Student: The target is UPF0125 protein H0T80_00200 from a Betaproteobacteria bacterium: MIAETLAATVAYAAPGIEELVAVTLPVNATVGQAVAKSGLVERLKLHDQELEVAIFGQRARLDTPLANGDRIELTRALLADPKDVRRARARRSG

The starting binder is a nanobody, numbered sequentially along its chain: EVQLQASGGGLVQAGGSLRLSCAASGSNVFAGPAAWYRQSPGKERELVAKSLAGITKYADSVKGRFTISNDAAKNTVDLQMNSLKPEDTAVYYCNAGPPIRISFRPTPDDVWGQGTQVTVSS

Backbone model:
């Protein structure tokens, strides 16, 4: 099978706002490209917000490759605590 | 370790053009948010343009004249500046944010380049 495109859904929900946008993208597209294609940031004027992205409830990076049928969820970002990141790295290192 | 290196500044007459370029060393930071900021003497640093996987935001004062573009394969972000005005005179700084957020404001986790001076004479 020659895979040409994939379909994904980008969702945003906040009090009084629920948006769900289907997008079609090339097979090697990323989470960030899906968000951009959805137009939600521009349409909902979210430029001043900090948003995290998740796929099926699991936090994702903007450069994460998409799979067909992925639902990308835009949520308000909780500020990452640098101490938590350093502690996690220290525990893993040793 | 990520380092950003900005270049392309200089002296140009009003109405002219310049292209700024920012190269990242180390990891692929320009898969995440990439931006250009500027700072004039006596003023706060302000956003000029930001790109976030194809989502762009421009300061109102530069819309239609400046274009941000990033090339994740080259790990660079450029700012094409056309129709330059004396008011565009500033030190321009490139900026990269972590690829885990959609954010159009700088955060403590951002990486900054050294500034490059742009001077527009009338």
């Amino acid at each position: 099978m020659i895979a040409e495109t994939l379909a994904a859904t980008v969702a945003y929900a906040a009090p009084g706002i629920e948006e769900l946008v289907a997008v079609t993208l090339p097979v090697n597209a990323t989470v960030g490209q899906a968000v951009a294609k959805s137009g939600l940031v521009e349409r909902l004027k979210l430029h001043d917000q900090e948003l995290e992205v998740a796929i099926f409830g699991q936090r994702a990076r903007l450069d994460t490759p998409l799979a067909n049928g992925d639902r990308i969820e835009l949520t308000r970002a909780l500020l990452a605590d640098p101490k938590d990141v350093r502690r996690a790295r220290a525990r893993r290192s040793g | 370790e990520v380092q950003l290196q900005a270049s392309g500044g200089g002296l140009v007459q009003a109405g002219g053009s310049l292209r700024l370029s920012c190269a990242a060393s180390g990891s692929n930071v320009f898969a995440g948010p990439a931006a250009w900021y500027r700072q004039s003497p006596g003023k706060e640093r302000e956003l000029v343009a930001k790109s976030l996987a194809g989502i762009t935001k421009y300061a109102d004062s530069v819309k239609g004249r400046f274009t941000i573009s990033n090339d994740a394969a080259k790990n660079t972000v450029d700012l094409q500046m056309n129709s330059l005005k004396p008011e565009d005179t500033a030190v321009y700084y490139c900026n990269a944010g972590p690829p885990i957020r959609i954010s159009f404001r700088p955060t403590p986790d951002d990486v900054w380049g050294q500034g490059t001076q742009v001077t527009v004479s009338s």

Tutor: All structures and binding effects here come from computation rather than measurement.

Student: Is G54R+I102V likely to hurt the interaction?

Tutor: Yes, it likely does, so the start remains our baseline. Binder I102 nestles against target V35, V53 and L62, while G54 grazes target A36. Valine may underfill that hydrophobic patch, or arginine may crowd the interface, but the mutant has no reliable pose to check.

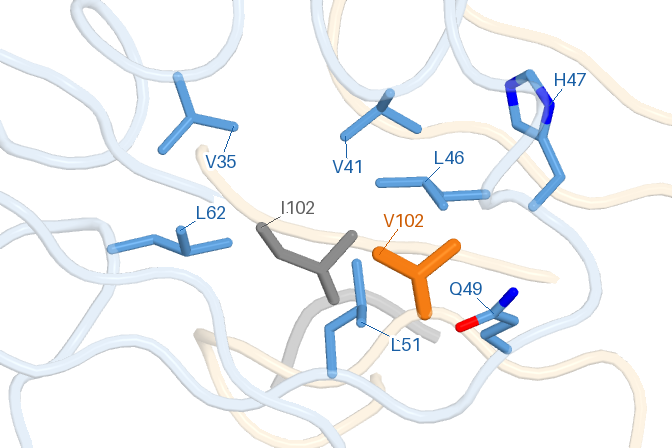
I102V, with the old side chain gray and the new orange, near target V35, L51 and L62 in blue. Each close-up shows one of several predicted models, with close polar atoms joined by dashes; only those that persist from model to model count as bonds in the text.

Student: What happens to binding with G32H+I102M+F104Y?

Tutor: It likely goes down. Binder G32 lies near target L62, I102 occupies the hydrophobic patch, and F104 rests on target H47. The mutant cannot be placed confidently, so the cause stays open.

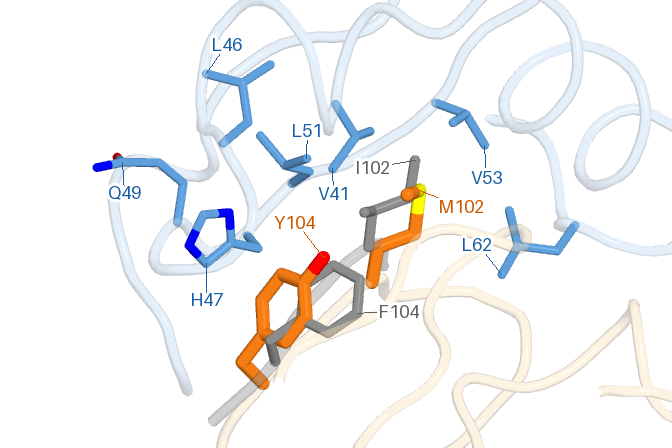
I102M+F104Y near target H47, L51, V53 and L62.

Student: True or false: A53F+I100N would favor binding over the baseline.

Tutor: True, as predicted, and it becomes the baseline. Binder A53 touches only target G32, whereas phenylalanine also reaches V35, A36, V41 and L62. Binder N100 replaces a loosely held isoleucine, hydrogen bonding to target E52 and the V53 backbone. Both hydrophobic burial and polar pairing may contribute.

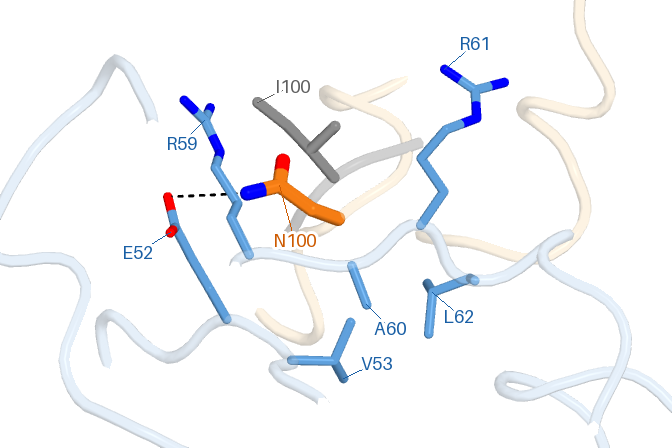
I100N near target E52, V53 and R59.

Student: Is binding diminished with S27N+P99N+F104S?

Tutor: Yes, it is predicted to be. Binder S27 hydrogen bonds to target R61, P99 lies against that arginine, and F104 holds target H47. Disturbing all three may be too much, though no dependable pose emerges.

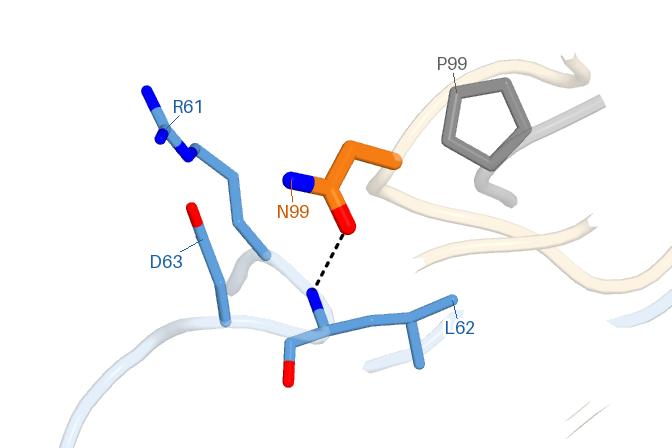
P99N near target R61, L62 and D63.

Student: Tell me whether P98R gains or loses affinity.

Tutor: Neither; predicted affinity is about the same, and the baseline stays. Binder P98 makes no lasting contact, and arginine only brushes target E52.

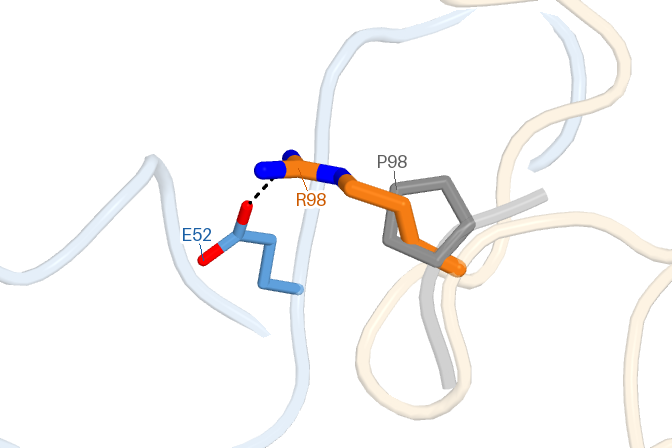
P98R near target E52.

Student: P99G: keep or toss?

Tutor: Keep; modelled binding improves. Glycine gives up proline's contact with target R61 but retains the backbone hydrogen bond to target L62, and binder P98 gains one to R61. A more flexible loop may settle better here.

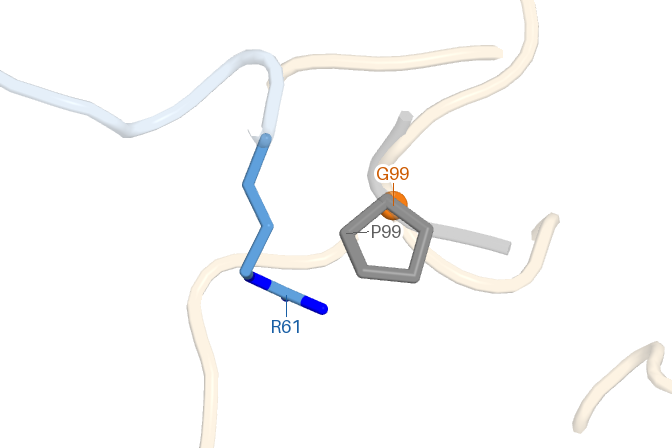
P99G near target R61.

Student: Would N100D hurt the interaction?

Tutor: Yes, it likely would. Aspartate forms a salt bridge with target R91, but the backbone bond to target V53 disappears, as does binder R105's bridge to target E50. The new charge may pull the loop out of alignment.

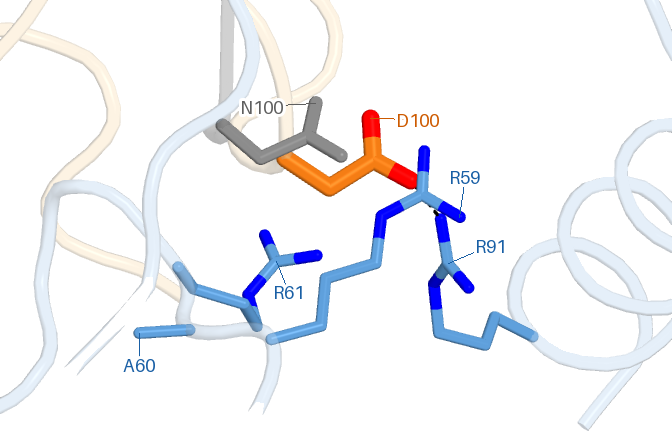
N100D near target R59 and R91, with the old binder overlaid on the new pose.

Student: What does F53I+G99Y do to binding?

Tutor: It likely lowers it. Binder I53 keeps target V41 and L62 but loses G32, V35 and A36. Binder Y99 adds contact with target R61 and D63, while binder S27 and N28 lose their hydrogen bonds there. Either change could be responsible.

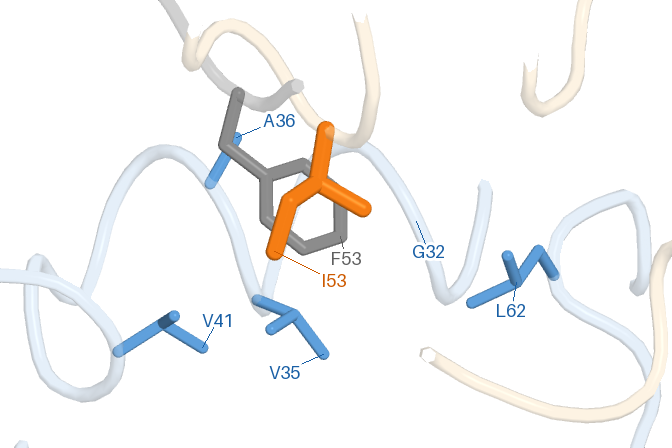
F53I near target G32, V35, A36, V41 and L62.

Student: True or false: on the present baseline, P98R would favor binding.

Tutor: True, with a large predicted gain, so it is carried forward. The pose shifts, and binder R98 trades proline's bond to target R61 for a salt bridge with D63 and a backbone bond with L62, despite R61's nearby positive charge. Only P99G separates this from the earlier P98R mutant, so glycine probably lets arginine reach its partner.

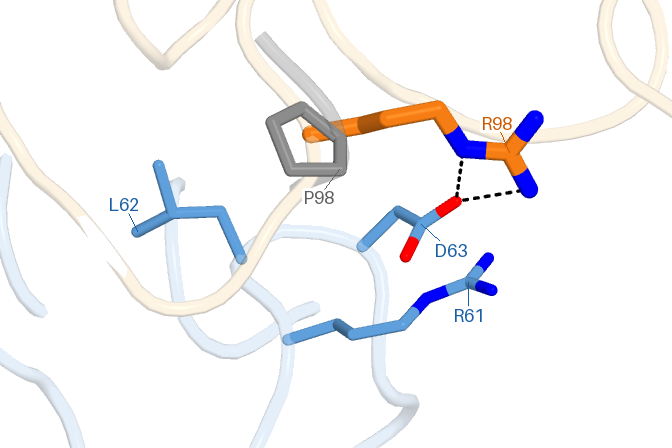
P98R near target R61, L62 and D63, with the old binder overlaid on the new pose.

Student: Does F30L+L52F+T107S diminish binding?

Tutor: Yes, by prediction. Binder F52 touches target V41 as well as H47, while binder F104 loses H47. Binder positions 30 and 107 have no stable contact before or after, so the contacts don't clearly explain the decline.

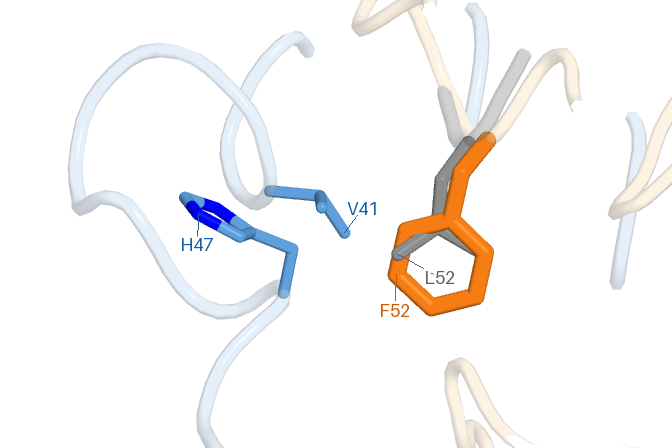
L52F near target V41 and H47.

Student: Does P33Y+S103G gain or lose affinity?

Tutor: It loses a great deal of predicted affinity. Binder P33 fits against target L62, which tyrosine only skims, and glycine removes binder S103's hydrogen bond to target E50. Binder R98 and G99 also lose their backbone bonds to L62, suggesting wider disruption.

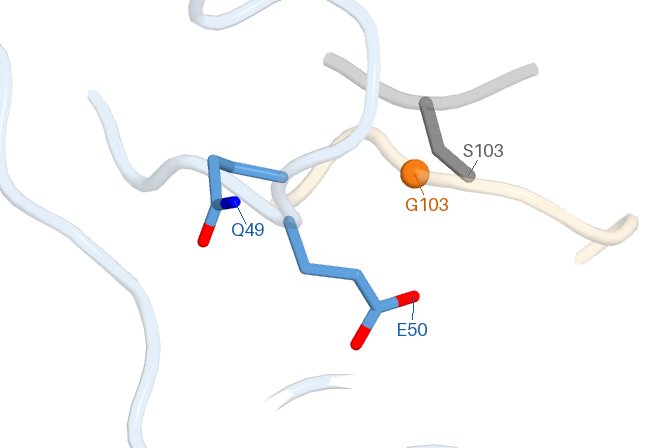
S103G near target Q49 and E50.

Student: Keep or toss I102L+F104Y?

Tutor: Toss; computed binding worsens. Leucine retains target L51 and L62 but loses V53, while tyrosine still meets target H47. Isoleucine's branching may fit better, though the added hydroxyl could matter too.

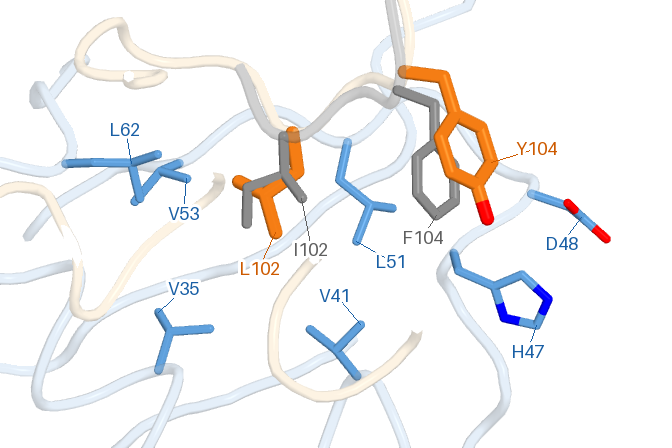
I102L+F104Y near target H47, L51, V53 and L62.

Student: Is F53K likely to harm the interaction?

Tutor: Yes, the predicted harm is severe. Binder F53 covers target G32, V35, A36 and V41. Burying a charge on that nonpolar surface is probably costly, although there is no trustworthy pose for the mutant.

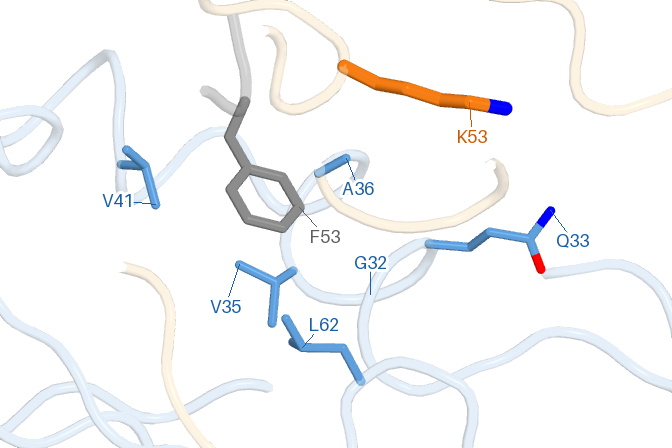
F53K near target G32, V35, A36 and V41.

Student: What happens to binding with F30L+A31G+L52F?

Tutor: It likely goes up, making this the baseline. Binder G31 replaces alanine's packing against target Q33 with a backbone hydrogen bond, F52 adds target V41, and L30 makes no steady contact. F30L+L52F fares worse alongside T107S, which points toward glycine, but no mutant isolates it.

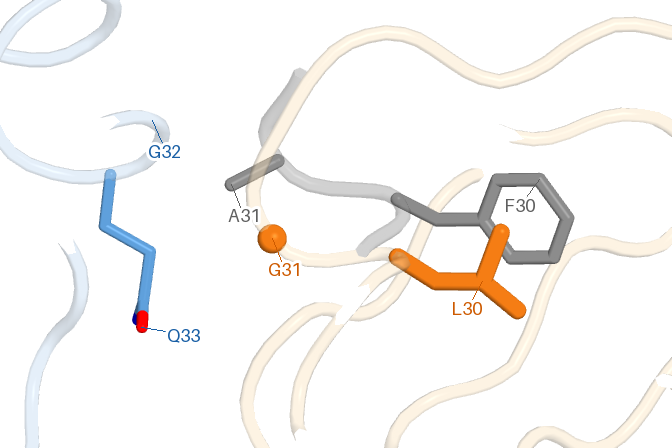
A31G+F30L with target G32 and Q33.

Student: True or false: G31S+F104T would favor binding.

Tutor: False; it is expected to disfavor it strongly. Serine hydrogen bonds to target T30 but loses the backbone bond to Q33. Threonine exchanges a faint touch on target H47 for bonds to E50, and binder I102 loses target V35. The new polar contacts apparently cannot make up for the lost fit.

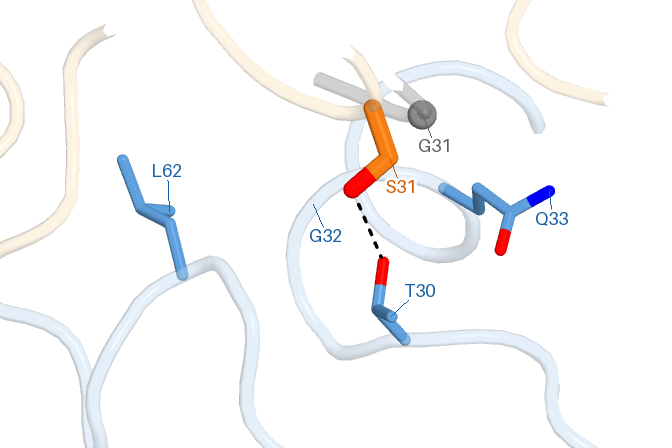
G31S near target T30, G32 and Q33.

Student: Is binding diminished with F53S+G97Y+R105K?

Tutor: Yes, sharply, in the prediction. Serine keeps only target A36 from phenylalanine's broad footprint, and lysine loses arginine's salt bridge to target E50. Binder Y97 leans on target L62, but R98's backbone bond there is gone. All three changes could contribute.

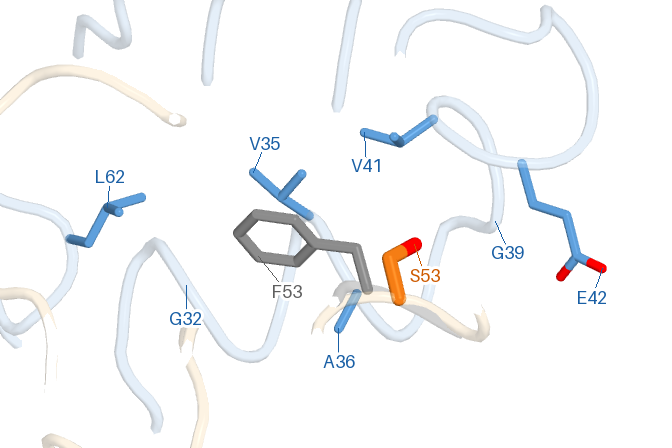
F53S near target V35, A36, V41 and L62.

Student: Tell me whether R98P gains or loses affinity.

Tutor: Predicted affinity falls steeply. Proline only grazes target R61, losing the salt bridge with D63 and the backbone bond with L62. It has neither a charge nor a backbone NH, which probably explains the loss in this glycine-containing loop.

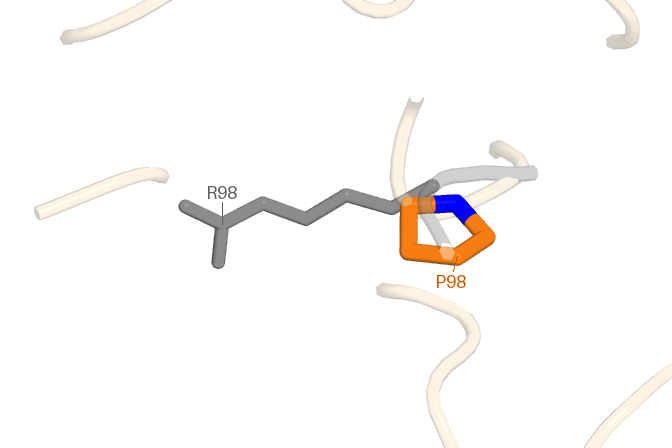
R98P, with the old binder overlaid on the new pose.

Student: Which design is best overall?

Tutor: The one carrying F30L+A31G+L52F+A53F+P98R+P99G+I100N, predicted to bind far better than the start, with a confidently modelled interface: EVQLQASGGGLVQAGGSLRLSCAASGSNVLGGPAAWYRQSPGKERELVAKSFFGITKYADSVKGRFTISNDAAKNTVDLQMNSLKPEDTAVYYCNAGRGNRISFRPTPDDVWGQGTQVTVSS

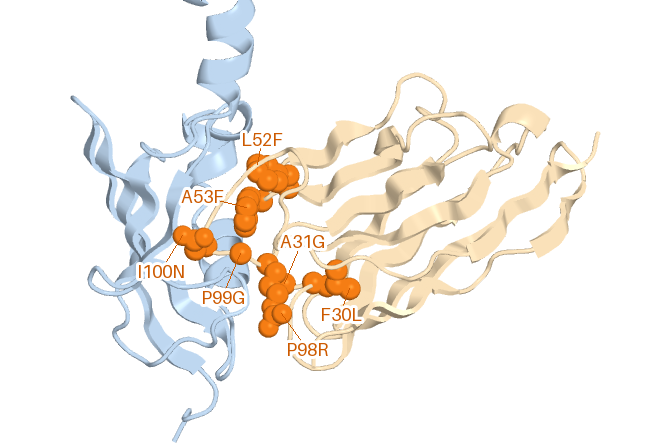
The final complex, with the target pale blue, the binder pale orange and side chains differing from the start as orange spheres.

Student: What does this target want from a binder?

Tutor: The predictions favor a hydrophobic center, with binder F53 spreading its ring over target G32, V35, A36, V41 and L62, and binder I102 fitting against target V35, L51, V53 and L62. Backbone hydrogen bonds surround it, from binder G31 to target Q33, R98 and G99 to target L62, N100 to target V53, and I102 to target L51.

At the edges, they favor positive or polar partners for the target's acids: binder R98 for D63, provided glycine follows it, R101 for E52, and S103 and R105 for E50.

They disfavor a charged residue at binder position 53, aspartate at 100 and a return to proline at 98. Shrinking binder F53 or replacing G31, I102, S103 or F104 also looks risky, though that evidence comes from mutants with several changes.